# Recognition of an Alicyclobacillus lectin domain protein by a minibinder

The target was a legume lectin domain-containing protein from Alicyclobacillus.

Target sequence: MGYYNAMAILFHLSPGSPVSIWFDNSGFIATYFQFANDHQAAFSGGGLDGGLTYINISDLRAIKVGH

Starting binder: SEEVYFFFDFDPERPEEEALEKARIALREEGIDPDLVELKKIDEEDNDGSYRAVYESYVEFDGELYRIIVTVMINKNNDDYNLIVVRIEKLPLN

Modelled complex:
């Protein structure tokens, strides 16, 4: 599922970076990256809750940098 | 220009067919009908453990011309390293 490439992309982003992400059957959701570890990434705002939404990196199907 | 990254699964035993199929899916997810454009393979490398292909296409949208480059990278031994990168570049009209 491209896990290592997804992780590499996320680790080069600054906290608060605008992204569009696709996980499961979500389609692209415009939101903001906050942080990640080697299992999950945290996003907030935009098309997601104002609080932190944690998504397993292995569940990410696509990442667009920016909105 | 925009860059979009997709983390699709590939059948590693049929990398050329899978690369084109998934490149077409990536275009569709970017709102580009892959049946209305031509994906021209402009580069390819097929090694024992990996496959890479680069496709080029052009599309007109709202009176603007865009060049689309789709790069597909397949690791035949570990799908955690698979990646599709779609780069969309608006071309100048002159």
């Amino acid at each position: 599922m491209g896990y290592y490439n997804a992780m590499a992309i996320l680790f080069h982003l600054s906290p608060g970076s605008p992204v569009s992400i696709w996980f499961d059957n979500s389609g692209f959701i415009a939101t903001y990256f906050q942080f990640a570890n080697d299992h999950q990434a945290a996003f907030s705002g935009g098309g997601l809750d104002g609080g932190l939404t944690y998504i397993n990196i292995s569940d990410l199907r696509a990442i667009k940098v920016g909105h | 220009s925009e860059e979009v990254y997709f983390f699709f699964d590939f059948d590693p035993e049929r990398p050329e067919e899978e690369a084109l199929e998934k490149a077409r899916i990536a275009l569709r997810e970017e709102g580009i009908d892959p049946d209305l454009v031509e994906l021209k393979k402009i580069d390819e490398e097929d090694n024992d453990g990996s496959y890479r292909a680069v496709y080029e296409s052009y599309v007109e949208f709202d009176g603007e011309l865009y060049r689309i480059i789709v790069t597909v990278m397949i690791n035949k031994n570990n799908d955690d390293y698979n990646l599709i990168v779609v780069r969309i570049e608006k071309l100048p009209l002159n």

None of these binders was made or assayed; all structures and binding effects are predictions.

## The loops facing the target's N-terminus

The first design carried F8L/D79P, both in binder loops. F8 had no stable target contact, while D79 hydrogen-bonded to the backbone of target M1 and G2. Predicted association was favored over that of the starting binder, and this became the working design. L8 lay against target M1 and R61, P79 only grazed M1, and binder D9 gained a salt bridge to R61. Proline may have helped by stiffening its loop.

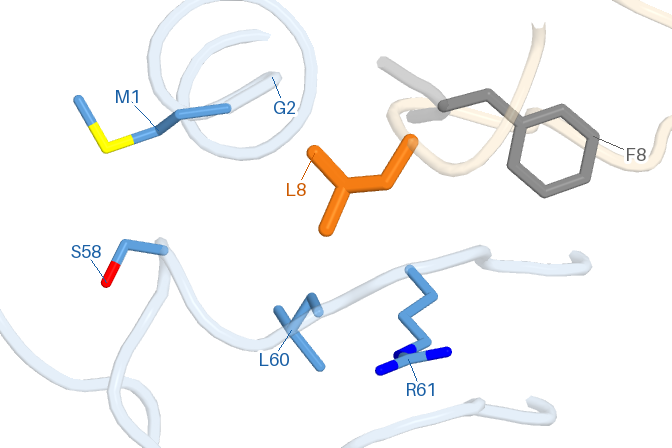
F8L near target M1 and R61, with the old side chain gray, the new one orange and target residues blue. Dashes in these pictures mark polar contacts in a single prediction; only those that persist from model to model count as bonds in the text.

P79D/D80L replaced that proline and its neighbor, which rested on target M1 and Y4. The variant seemed, in the model, to bind far less strongly than the working design. Both new residues made backbone hydrogen bonds to the target's N-terminus, but L8 lost its packing and D9 its salt bridge, perhaps the greater cost.

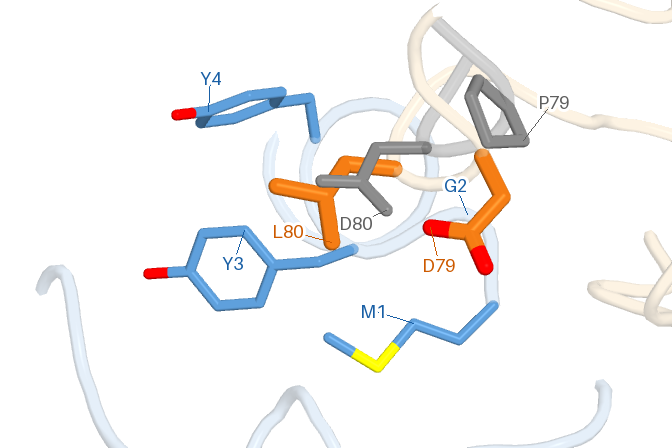
P79D/D80L beside target M1, G2, Y3 and Y4.

D9T/N82G altered the salt bridge partner of target R61 and a loop residue whose backbone bonded to target N5. The mutations were predicted to leave the binder much less able to bind. G82 kept the bond, but T9 made no lasting contact. Losing the charge pair was a likely cause, though glycine may also have loosened its loop.

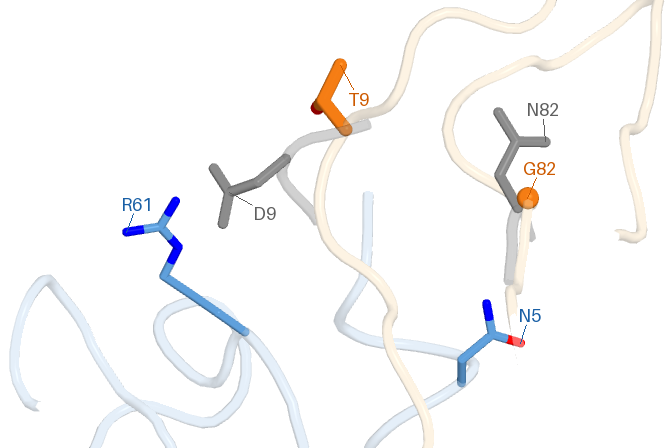
D9T/N82G with target N5 and R61.

L8F/R14K changed the leucine touching target M1 and R61, and a loop residue outside the interface. Computed association was on par with the working design, which was retained. F8 still met R61, suggesting that leucine mattered little in this pose and that the earlier gain owed more to P79.

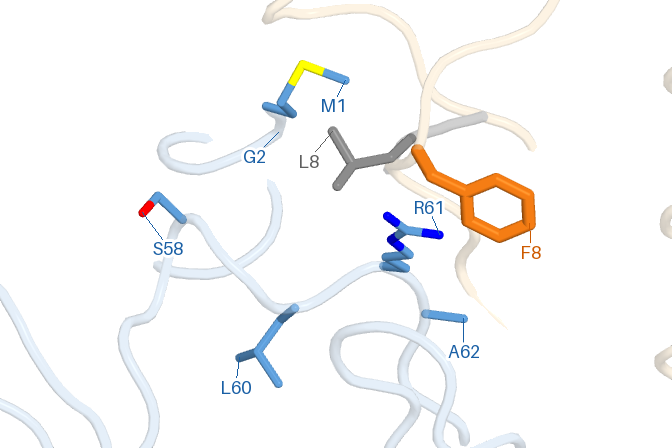
L8F near target M1, L60 and R61.

## The first strand and its neighbors

E3S/V4S/N78D mainly concerned the binder's first strand. E3 shared a backbone hydrogen bond with target V65, V4 lay against target F28 and K64, and loop residue N78 had no stable contact. The variant appeared to bind more strongly in the prediction and became the working design.

Both serines only brushed the target, D78 stayed free, and the strand slipped by one residue. Binder F6 and L8 now paired with the backbone of target I63 and R61, roles that Y5 and F7 had held at the start. Binder Y5 moved onto target F28 and K64, and L8 settled among target N5, A6, L60, R61 and I63. Removing the valine may have made room for Y5, although no mutation was tried alone.

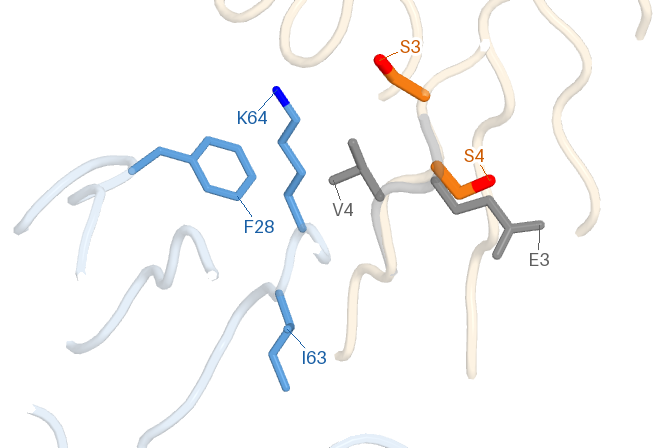
E3S/V4S with target F28, I63 and K64.

Y5W/E30D replaced that tyrosine, which also hydrogen-bonded to target K64, and a helix glutamate salt-bridged to the same lysine. The binder was expected to be far less able to bind. W5 kept the packing, but both polar links disappeared, plausibly because tryptophan lacks the hydroxyl and aspartate has a shorter reach.

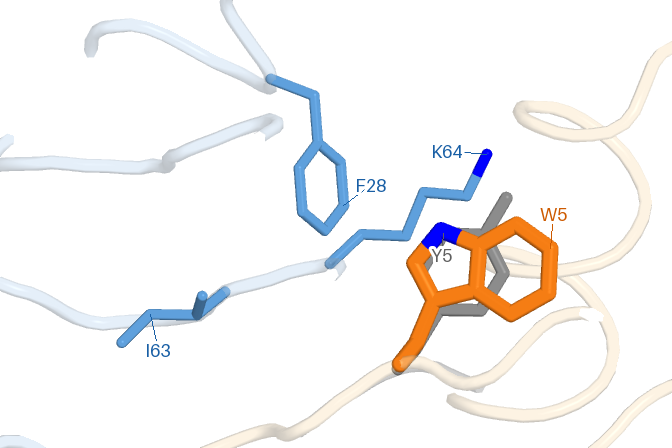
Y5W beside target F28, I63 and K64.

L8F/Y66W enlarged the leucine lodged between the target's helix and strand, along with a fourth-strand residue outside the interface. Predicted association was strongly disfavored relative to the working design. The pose shifted, F8 merely grazed target W22, and Y5 left target F28 and K64. Phenylalanine, tolerated in the earlier alignment, was probably too bulky for the new site.

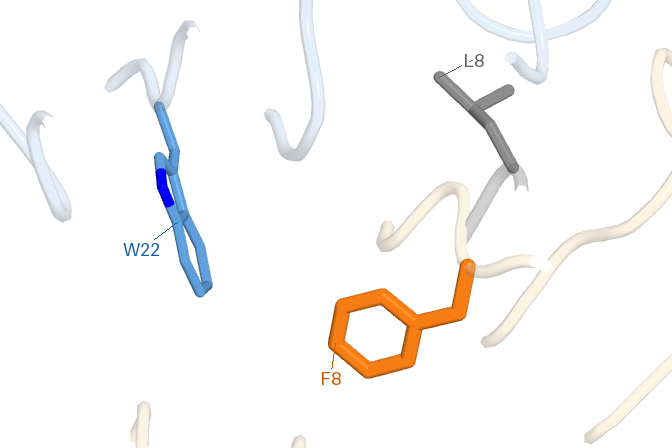
L8F near target W22, with the old binder laid onto the new pose.

In S4E/F6W, the serine had only skimmed the target, whereas F6 touched target I9 and I63. Modelled binding seemed weaker than that of the working design. E4 gained a backbone bond to target V65, and W6 kept I9 and the backbone bond to I63 but no longer nestled against I63. The larger ring may have fitted less closely.

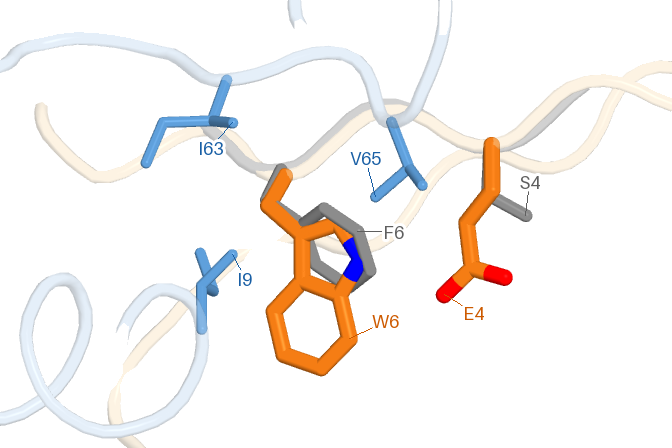
S4E/F6W with target I9, I63 and V65.

F6D/D80I changed the same phenylalanine and the loop aspartate resting on target Y4. The pair was predicted to leave the binder much less able to bind. No reliable pose emerged, so contacts could not explain the result, though a charge beside target I9 and I63 would probably be costly.

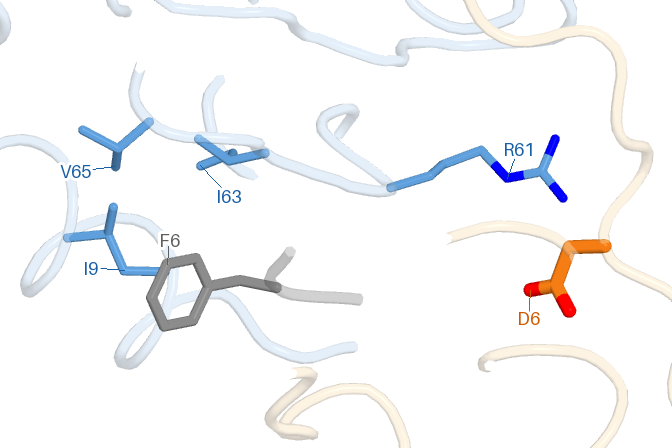
F6D laid onto the earlier design's pose, near target I9 and I63.

## Along the target's helix

L8Y/D80E exchanged the leucine near target A6 and I63 and the aspartate on target Y4. Computed association was heavily disfavored relative to the working design. E80 contacted target M1, Y3 and Y4, but Y8 scarcely reached M1, and Y5 lost its hydrogen bond to target K64. Again, an aromatic ring appeared unsuited to the leucine's site.

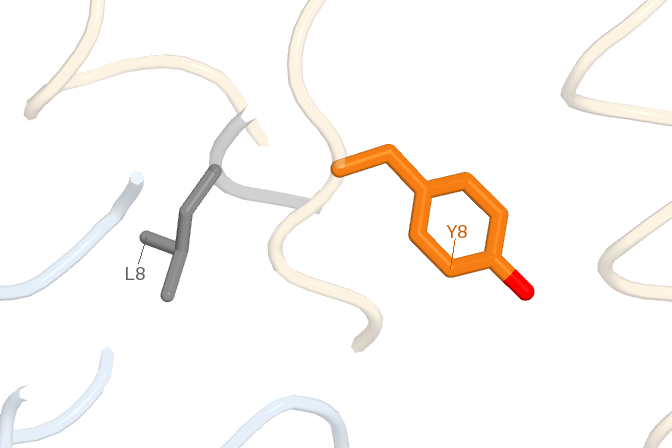
L8Y, with the old binder laid onto the new pose.

A26V/L83Q altered a helix residue with no stable target contact and a fifth-strand residue lying against target N5. The variant seemed to bind more strongly in the model and became the working design. V26 stayed off the target and Q83 remained on N5, while binder I25 gained contact with target W22 and binder D80 with target Y3. Valine may have adjusted the helix, or glutamine may have better suited the polar N5.

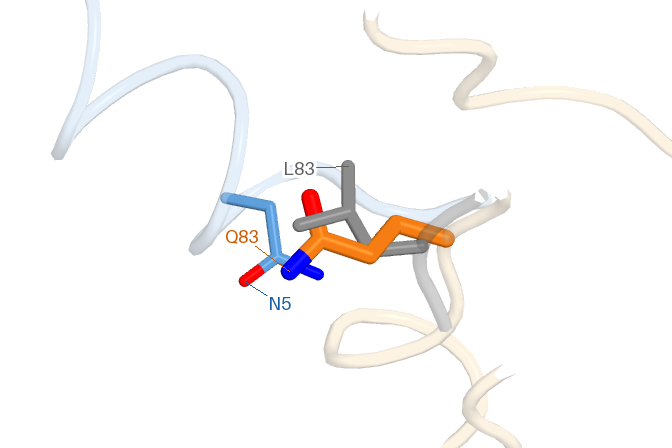
L83Q beside target N5.

S4V/L8Y/Q83V changed the lightly engaged serine, the leucine that now also touched target G2, and the glutamine on target N5. The binder was expected to be far less able to bind. V83 kept N5 and Y8 met target M1 and R61, but V4 reclaimed target F28 and K64 as Y5 returned to target I9 and I63. The strand had apparently slid back to its original alignment.

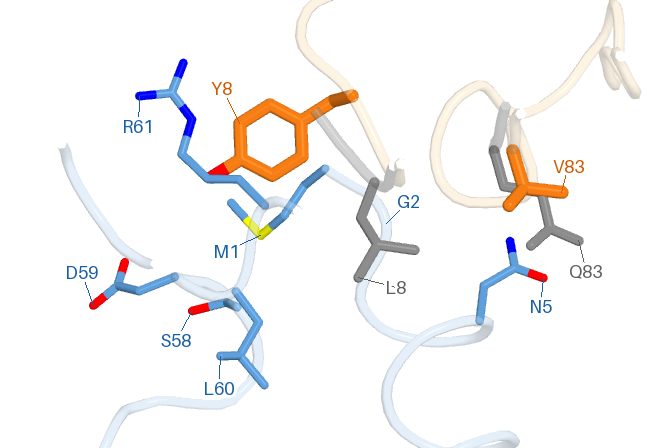
L8Y/Q83V with target M1, N5 and R61.

L8I/E29D reshaped that leucine and shortened a helix residue touching target F28. Predicted association was strongly disfavored relative to the working design. D29 still met F28, and I8 kept the backbone bond to target R61 but lost target N5 and L60. Branching nearer the backbone may have filled the site poorly, though E29D could have contributed.

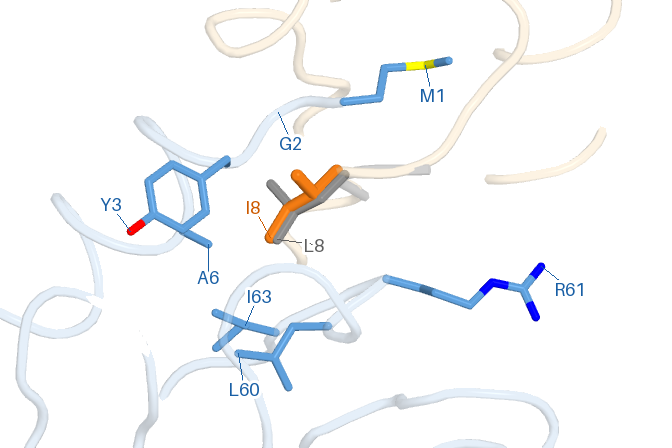
L8I among target G2, A6, L60, R61 and I63.

## The rim around target F28 and the N-terminus

E29V/D80H replaced the glutamate on target F28 and the aspartate bonded to the backbone of target M1, Y3 and Y4. Modelled binding appeared about as strong as before, and the working design was kept. V29 touched F28, while H80 held both tyrosines but lost M1. Neither negative charge seemed essential.

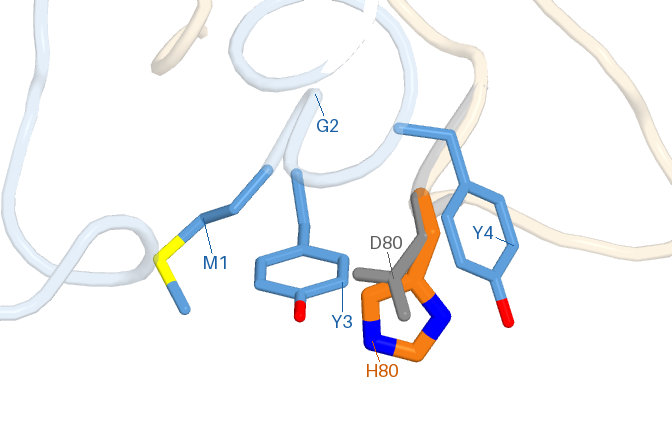
D80H beside target M1, G2, Y3 and Y4.

In S3N/F7L/D9M, S3 had grazed target K64, F7 had covered target F28 and A62, and D9 had touched target M1 and paired with R61. The mutations were predicted to leave the binder less able to bind. N3 met K64 and M9 met target D59 and R61, but the salt bridge vanished, L7 missed F28, and L8 lost target G2 and N5. The new packing apparently did not repay those losses.

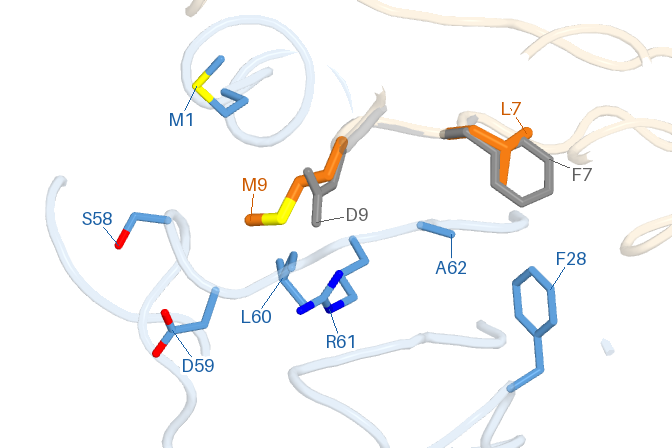
F7L/D9M with target F28, D59, R61 and A62.

Y5F/L8V/D80L changed the tyrosine bonded to target K64, the leucine between the target's helix and strand, and the aspartate at its N-terminus. Computed association was greatly disfavored relative to the working design. F5 kept its packing without the hydrogen bond, and L80 lost the bond to target M1. V8 gained a backbone bond to target G2 but missed N5, L60 and I63, probably because it was too short. Any of these losses could have mattered.

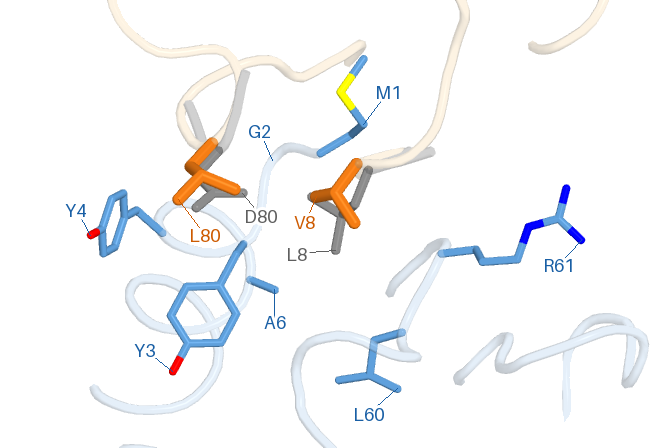
L8V/D80L with target G2, Y3, Y4, A6 and R61.

## The interface as a whole

The best design combined E3S/V4S/F8L/A26V/N78D/D79P/L83Q. It was predicted to bind far better than the starting binder, through a confidently modelled interface.

Final binder: SESSYFFLDFDPERPEEEALEKARIVLREEGIDPDLVELKKIDEEDNDGSYRAVYESYVEFDGELYRIIVTVMINKNDPDYNQIVVRIEKLPLN

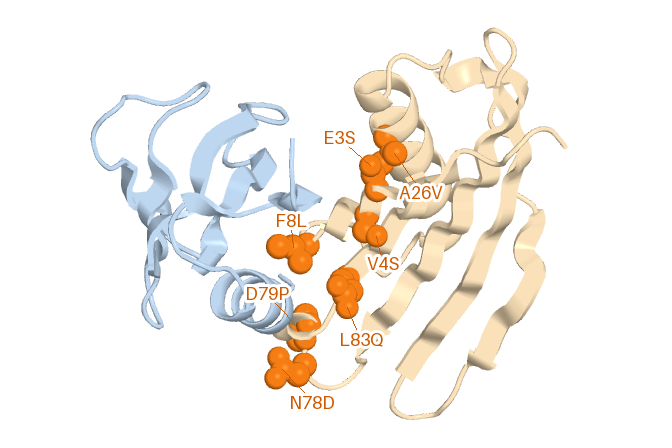
The final complex, with the target pale blue, the binder pale orange and side chains that differ from the start as orange spheres.

The predictions favored a first strand aligned so that binder positions 6 and 8 paired with target I63 and R61, an arrangement that arrived with serines at 3 and 4. In that alignment they favored leucine at 8, reaching both the target's helix and its strand, and phenylalanines at 6 and 7 against target I9 and F28, respectively. Polar partners for the target's basic residues completed the site: binder Y5 and E30 for K64, and binder D9 for R61. Along the target's N-terminus, they favored proline at binder position 79, backbone hydrogen bonds from 79 to 82, and Q83 together with V26.

Binder positions 29 and 80 tolerated valine and histidine. The predictions disfavored designs with aromatic or β-branched residues at 8 in the final alignment, tryptophan or aspartate at 6, leucine or isoleucine at 80, or broken polar links to target R61 and K64. Because mutations always came in groups, each of these preferences remained an inference.